# Editing a nanobody against a DUF218 domain-containing protein

A helical glutamate, met by several binder side chains at once, is the most distinctive residue of this site on a DUF218 domain-containing protein from Cyanobacteriota. Near it lie aromatic side chains and a short polar loop. Everything said here about binding, structures and outcomes alike, comes from computed predictions rather than measurements.

The target sequence: MLGLALLWLSRGWWWPAPPPAQLILVLGGDLARERRAAELAQQRGLPVVVSGGSNPEYAQWLFEQRQGLPPGQVQLDYRARDTLSNFTSLVDDLRRARIRHALLVTSSDHMERALLVGRIVAGSRGIHLTPVPVDCGDRCVPEGRRKVWSDGLRAALWVLSGRDLRGWAAAHLPGWLGPDGDPGSVPDRAER

The starting nanobody: QVQLVESGGGLVQPGGSLRLSCVASGFTFGYRWMNWFRQAPGKEREFVAGVDLYSGETYYADSVKGRFTVSRDDAKNTVYLQMNSLKPEDTGVYYCKRISSTLKDSLWGQGTQVTVSS

Predicted structure:
Amino acid sequence: MLGLALLWLSRGWWWPAPPPAQLILVLGGDLARERRAAELAQQRGLPVVVSGGSNPEYAQWLFEQRQGLPPGQVQLDYRARDTLSNFTSLVDDLRRARIRHALLVTSSDHMERALLVGRIVAGSRGIHLTPVPVDCGDRCVPEGRRKVWSDGLRAALWVLSGRDLRGWAAAHLPGWLGPDGDPGSVPDRAER
Amino acid sequence: QVQLVESGGGLVQPGGSLRLSCVASGFTFGYRWMNWFRQAPGKEREFVAGVDLYSGETYYADSVKGRFTVSRDDAKNTVYLQMNSLKPEDTGVYYCKRISSTLKDSLWGQGTQVTVSS
């Protein structure tokens, strides 16, 4: 029973034949990710969702005027505060829109953590992610394996409980995790 | 209750410089984004430059990149647009706009005229 439930919940991670990609999902934190997504969207004719991206009117100019995408092809979302919330804030919206396959755009140095977290969260909703890494060049920031696995654990706990324990701890145990969800809190690019 | 007032516009010759100011008054908590737009006669309002007031990151349309610079003085609740190497194409009414972090609320200033003419 439990083993079959886990297989069903993770089906988006290991299910071998996803449909063609239906959406470009961009994790904000570097303008290069948005620029690459704009090119890719034009080439593929795909809609774009940007999670935690740049200045919203700059982004609108970038996609609609500079790249020439029609109005409505790009949706900007600023609910995310970290890698986990990039997925937890959107995954149910994507499922309701019947998205089964998304291209994940983020920097090459962040891709391992983003894919782990994303495949746990999006996979629990039957959504396959294909990585599209963007070269970070001289700006690459190595990520420690502890951070990768701790975010993976947070993602697994979210799937099981429906809650981000970081948000609960901030509400009930102030000072242990620091500020969370504060409008003045903008995570480092590496955190997205 | 929150107001934005632009100033610093005027007439300048091509190649000249101007510095626009946008002063916010009232309670501006939650207005994360600040942008400059311009509108030439007979044309639609277009994005020029902007800033993320939380991170300090700045953004520019291609037509002004390298010539215009956004800066700020948080103590005065003011954002500046330094415009160098002005061209006749830069002529128009310049507006500042603030947008909340939720994107639900926005504020426009009244605008300041910039004219680049020989």

Residues are numbered sequentially along each chain, not by an antibody scheme. That glutamate is target Glu57, which touches binder Asn35, Phe37, Phe47 and Ile99 and forms a salt bridge with binder Lys97. Binder Trp33 and Tyr59 rest against the target loop at Ser54 and Asn55. Each design is made from, and compared with, the best one so far, called the template.

## R32K

What happens when lysine replaces arginine at CDR1 position 32? Predicted binding is far weaker. Binder Arg32 sits close to a like charge, target Arg192, and with lysine the nanobody cannot be placed reliably. Both side chains are positive, and the contacts do not explain the difference. Arg32 stays.

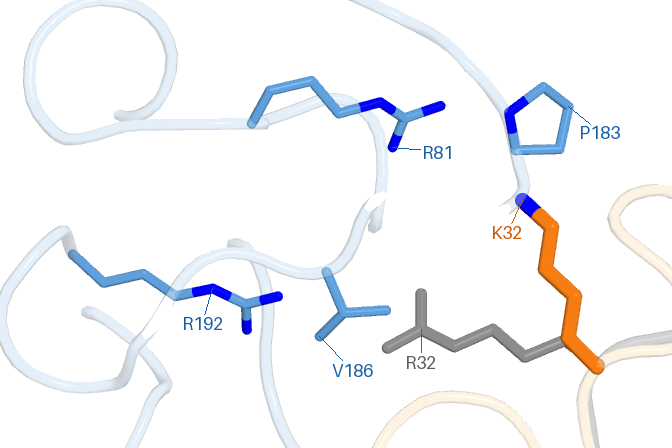
R32K laid onto the template's pose, with the old side chain gray, the new one orange, and target Arg81, Pro183, Val186 and Arg192 blue. Dashes in these pictures mark polar contacts in a single prediction; the text follows the consensus of the predictions, so the two can differ.

## W33F

How does a smaller aromatic ring fare at CDR1 position 33? Phenylalanine makes predicted binding much weaker. Binder Trp33 lies across target Ser54, Asn55, Pro56 and Tyr78, whereas the edited design finds no dependable pose. A single ring probably cannot span the surface that tryptophan's fused rings cover, and the template keeps Trp33.

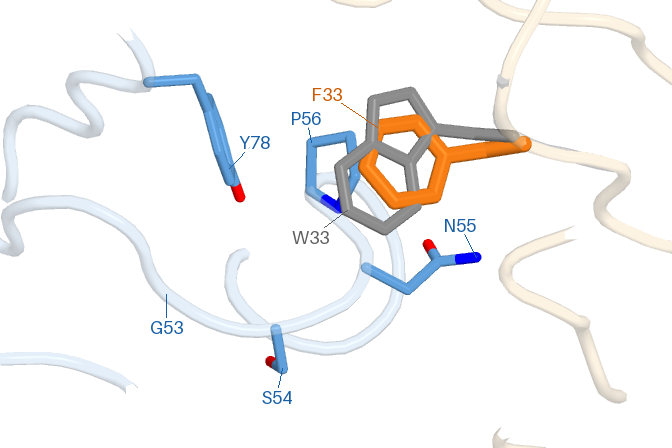
W33F laid onto the template's pose, beside target Gly53, Ser54, Asn55, Pro56 and Tyr78.

## E57K

The binder has its own Glu57, in CDR2, so what does reversing that charge with lysine do? Predicted binding is about the same. The glutamate only grazes target Leu31, while lysine hydrogen-bonds to the backbone of target Gly29. Such a bond may do little more than replace one with water. The edit is not kept.

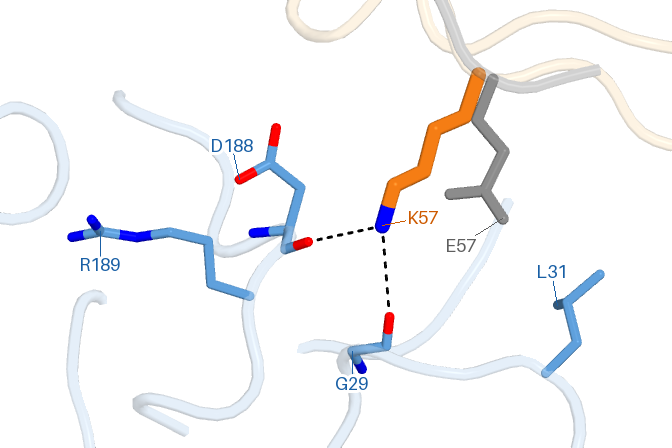
Binder E57K with target Gly29, Leu31, Asp188 and Arg189.

## N35L

Suppose CDR1's Asn35 becomes leucine: what follows? The result is far weaker predicted binding. The asparagine hydrogen-bonds to target Asn55 and Glu57 and rests against the latter, but the leucine design has no trustworthy placement. Leucine is similar in size yet nonpolar, so it probably leaves polar target groups covered without a partner. Asn35 remains.

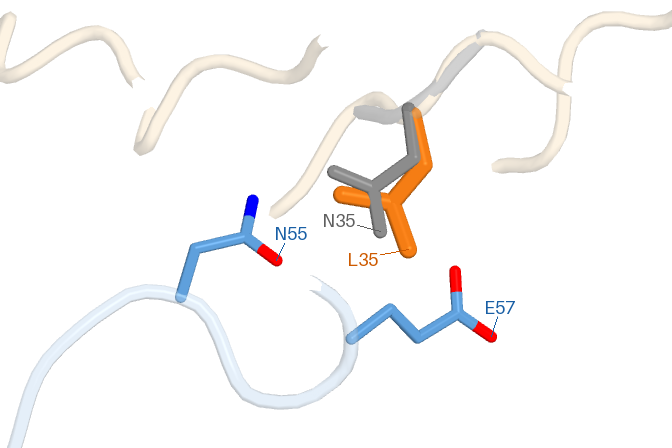
N35L laid onto the template's pose, with target Asn55 and Glu57.

## L103S

What comes of trading CDR3's Leu103 for a small, polar serine? Predicted binding hardly changes. Leucine leans on target Pro56 and Tyr78, while serine just brushes target Gly53 and the nanobody adopts a different pose. The leucine contact may be dispensable, although the new pose clouds that comparison. The template is unchanged.

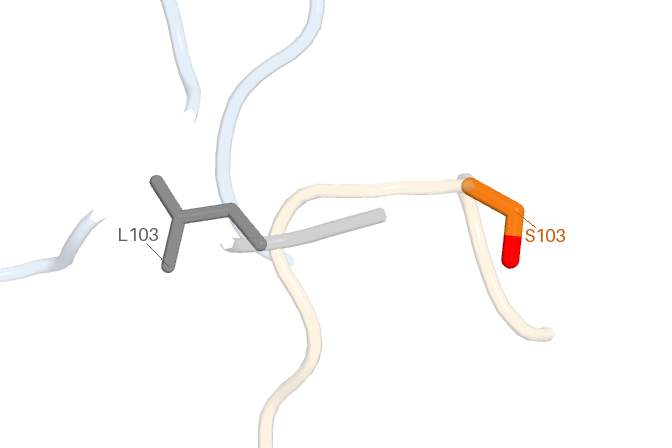
L103S with the old binder laid onto the new pose and no target residue near enough to draw.

## F29S

And what if serine takes the place of Phe29 in CDR1? Predicted binding is stronger, and this design becomes the template. Neither side chain holds a steady contact with the target. Elsewhere, target Glu57 loses its hydrogen bond from binder Asn35 and its close packing with binder Lys97, though the salt bridge survives. These contacts do not explain the gain, which might arise from how CDR1 arranges itself.

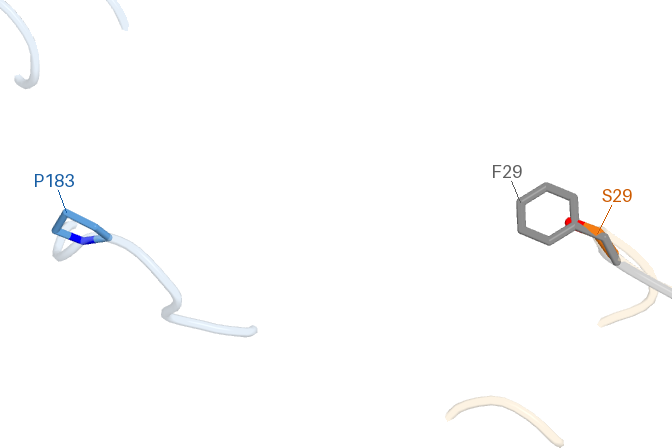
F29S shown with target Pro183.

## D52R

How does the new template respond to arginine in place of CDR2's Asp52? Its predicted binding becomes weaker. Aspartate has no lasting target contact, whereas arginine hydrogen-bonds to the backbone of target Gly53 and Ser54. The pose shifts, with binder Tyr59 bonding to the backbone of target Ser54 and binder Ile99 reaching target Pro56. Fitting in a larger, oppositely charged residue may cost more than these contacts return, and Asp52 is retained.

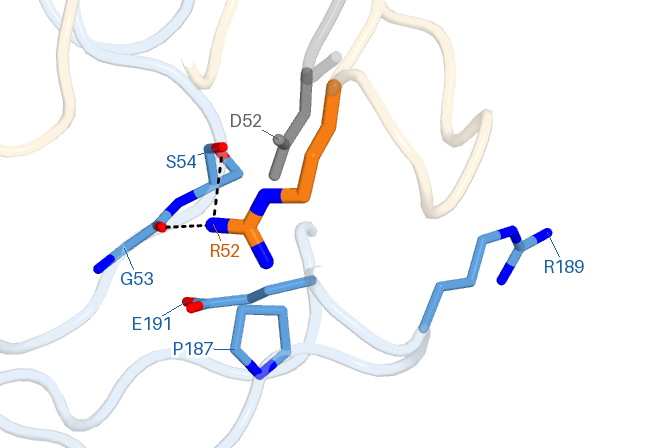
D52R with target Gly53, Ser54, Pro187, Arg189 and Glu191.

## L103V

Where does shortening CDR3's Leu103 to valine leave the design? Predicted binding stays roughly level. Valine touches target Pro56 and Tyr78 just as leucine does, and binder Ile99 now meets that proline too. The shorter hydrophobic side chain seems adequate for these two rings, but the edit is not carried forward.

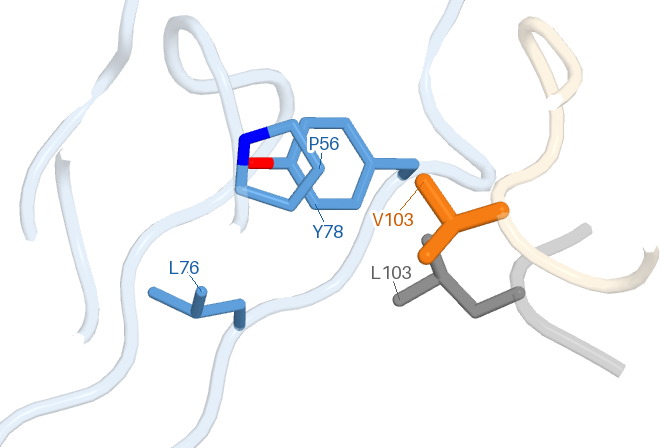
L103V beside target Pro56, Leu76 and Tyr78.

## S55L

What is the effect of a bulkier leucine at CDR2's Ser55? There is little difference in predicted binding. Serine makes no consistent target contact, and leucine settles against target Val186. That valine lies in a loop near the end of the chain, where a hydrophobic contact may be too exposed or mobile to count for much. Ser55 stays.

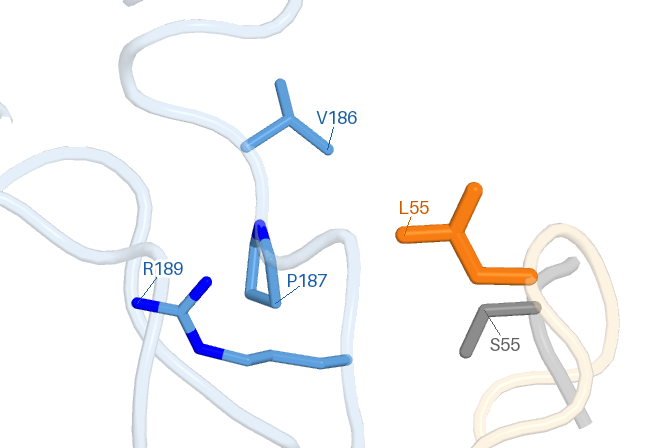
S55L with target Val186, Pro187 and Arg189.

## N35D

What if CDR1's Asn35 keeps its shape but takes on a charge, as aspartate? Predicted binding turns much weaker. In this template the asparagine hydrogen-bonds to target Asn55 and lies against target Glu57, and with aspartate no convincing pose emerges. Repulsion from the glutamate is plausible. Since aspartate and leucine both lack asparagine's side-chain hydrogen-bond donor, the neutral amide is probably what matters, and it is kept.

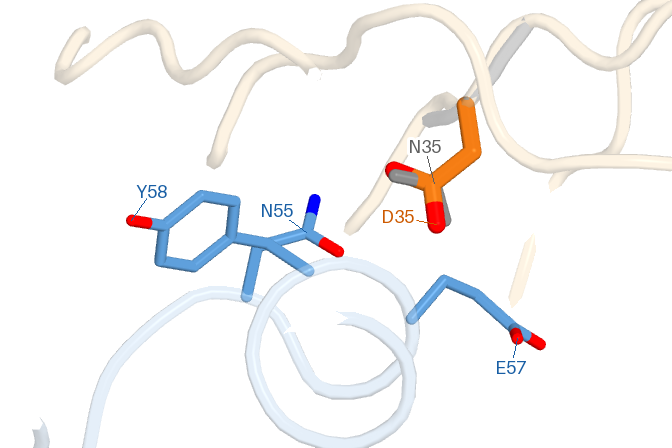
N35D laid onto the template's pose, with target Asn55, Glu57 and Tyr58.

## E57P

How does CDR2 take a proline, which restricts the backbone, at binder Glu57? Predicted binding is essentially unchanged. The glutamate's faint touch on target Leu31 disappears, and proline adds no steady contact. With lysine also making little difference, this position appears to contribute little. The template keeps its glutamate.

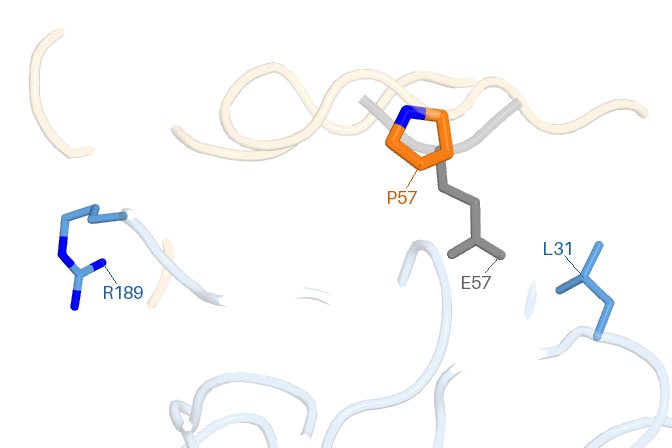
Binder E57P with target Leu31 and Arg189.

## D52L

What does a nonpolar leucine do in place of CDR2's Asp52? It leaves predicted binding far weaker. The aspartate has no steady partner on the target, yet the leucine design cannot be positioned with confidence, so direct contacts offer no explanation. Both leucine and arginine add bulk and remove a negative charge, suggesting that the small acid supports the loop's shape or its fit. Asp52 remains.

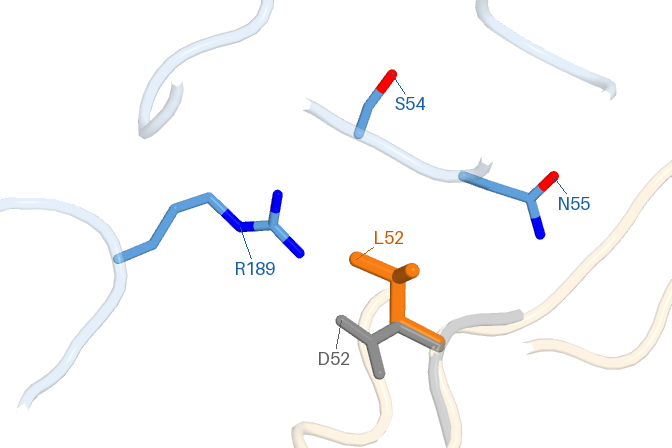
D52L laid onto the template's pose, with target Ser54, Asn55 and Arg189.

## Y59F

What changes when CDR2's Tyr59 sheds its hydroxyl to become phenylalanine? Predicted binding holds about steady. Either ring lies against target Leu31, Ser54, Asn55 and Tyr58, so the hydroxyl seems unnecessary for this packing. The template continues with tyrosine.

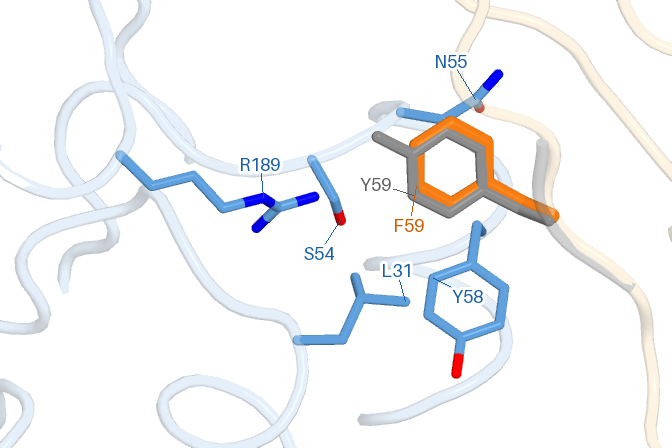
Y59F among target Leu31, Ser54, Asn55, Tyr58 and Arg189.

## T28I

How does isoleucine compare with threonine at CDR1 position 28? The two give similar predicted binding. Neither engages the target in a sustained way, so the extra hydrophobic surface presumably has nothing to bury itself against. Thr28 is retained.

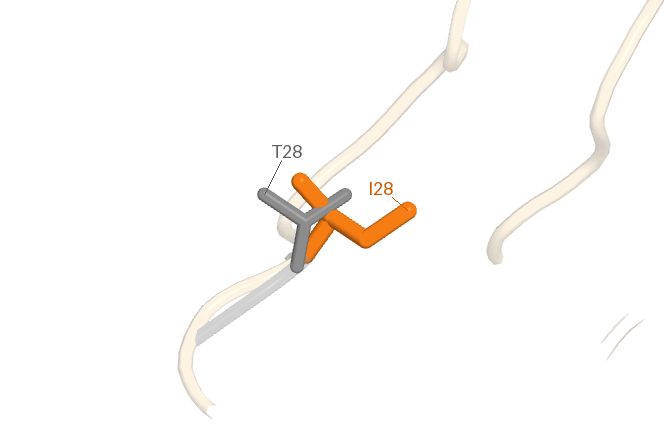
T28I, with no target residue close enough to be drawn.

## L103I

What happens if CDR3's Leu103 becomes its isomer, isoleucine? Predicted binding is much as before. The contacts with target Pro56 and Tyr78 persist, while binder Glu57 settles onto target Leu31 and binder Ile99 onto target Pro56. Taken with serine and valine, this suggests a tolerant position. Leu103 stays.

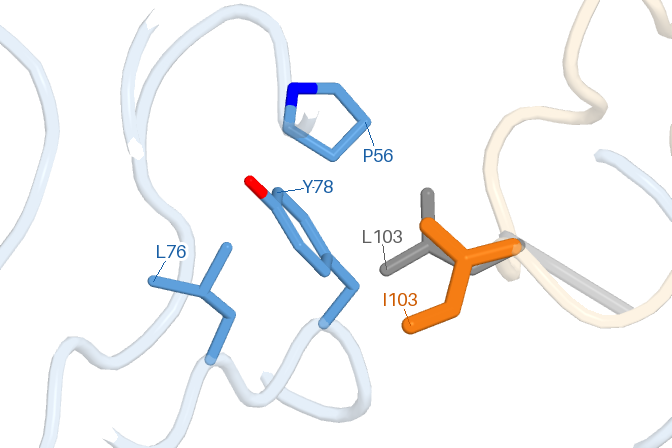
L103I with the old binder laid onto the new pose, beside target Pro56, Leu76 and Tyr78.

## Y59R

How does a charged arginine fare in place of CDR2's Tyr59? No clear change appears in predicted binding. Arginine keeps the contacts with target Leu31 and Tyr58 but not those with Ser54 and Asn55, and binder Trp33 also parts from target Ser54. Arginine's hydrocarbon stem may stand in for part of the ring. The edit is not adopted.

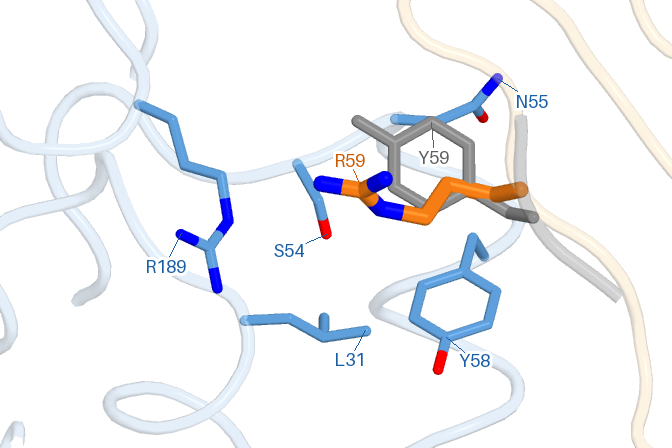
Y59R with target Leu31, Ser54, Asn55, Tyr58 and Arg189.

## Y59M

And what of a flexible, uncharged methionine at that same Tyr59? Predicted binding is again comparable to the template's. Like arginine, methionine retains only target Leu31 and Tyr58, and binder Trp33 loses target Ser54. Every side chain tried here reaches that leucine and tyrosine, so this may be the useful part of the contact. Tyr59 remains.

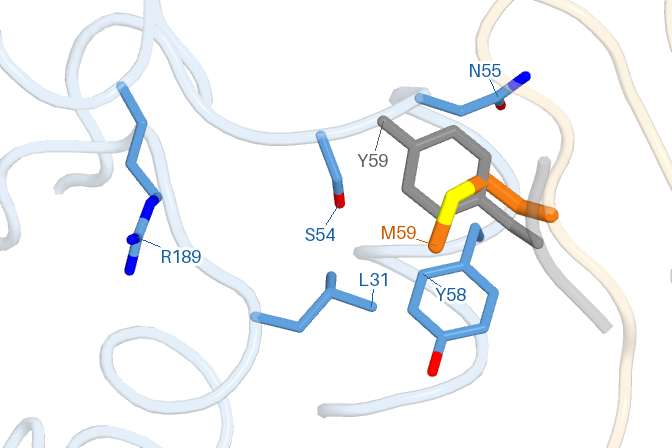
Y59M beside target Leu31, Ser54, Asn55, Tyr58 and Arg189.

## I99T

What results when CDR3's Ile99 becomes a smaller, polar threonine? Predicted binding grows stronger, and the edit joins the template. Isoleucine presses against target Glu57, whereas threonine only skims it. Withdrawing a hydrophobic group from beside a charged carboxylate may give the glutamate more room or better access to water. No new hydrogen bond to the target accounts for the gain.

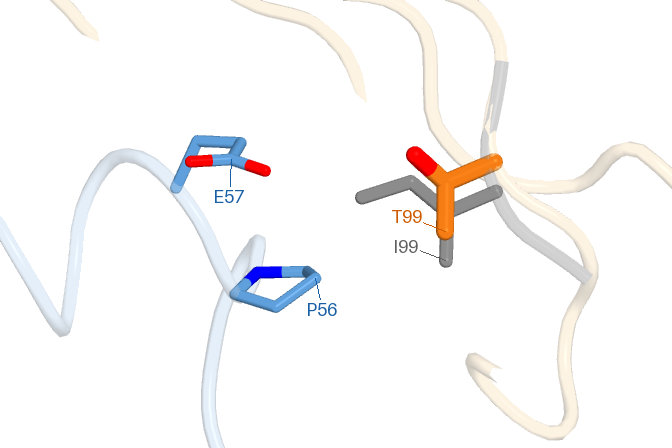
I99T with target Pro56 and Glu57.

## F29S and I99T together

The best design overall carries F29S and I99T. Its predicted binding is far stronger than the starting nanobody's, and its interface is modelled with confidence.

Its sequence: QVQLVESGGGLVQPGGSLRLSCVASGFTSGYRWMNWFRQAPGKEREFVAGVDLYSGETYYADSVKGRFTVSRDDAKNTVYLQMNSLKPEDTGVYYCKRTSSTLKDSLWGQGTQVTVSS

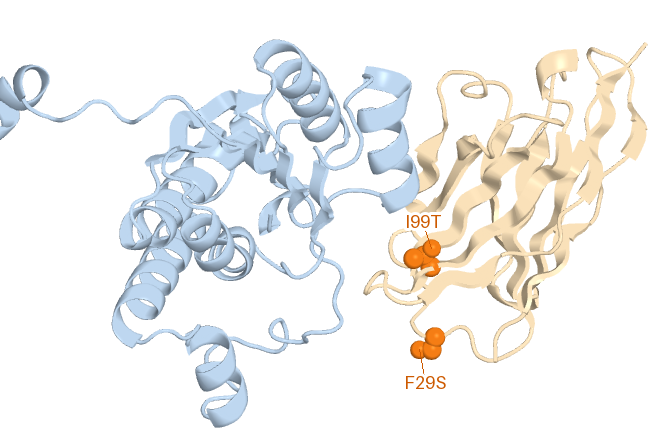
The whole complex, with the target pale blue, the binder pale orange, and the side chains from F29S and I99T as orange spheres.

## What this target wants from a binder

The predictions favor a broad aromatic side chain at binder position 33, where tryptophan covers target Ser54, Asn55, Pro56 and Tyr78, and a neutral amide at position 35, where asparagine bonds to target Asn55 beside target Glu57. Binder Phe37, Phe47 and Lys97 complete that glutamate's surroundings with aromatic packing and a salt bridge. Binder Phe47, Ala61 and Asp62 meet target Trp61, and Asp62 also pairs with target Arg66. These framework residues and Lys97 are never edited, so their importance is inferred from contacts alone.

In the binder, the predictions also favor threonine over isoleucine at 99 and serine over phenylalanine at 29, along with keeping Arg32 and Asp52, although contacts do not explain the preferences at 29, 32 and 52. Position 59 accepts varied side chains long enough to reach target Leu31 and Tyr58, and binder positions 28, 55, 57 and 103 tolerate the edits tried.

The edits to avoid, by the same predictions, are a smaller ring at 33, a nonpolar or acidic residue at 35, lysine at 32, and bulky replacements for the acid at 52. Added contacts alone are a poor guide here, since several designs gain them without any stronger predicted binding.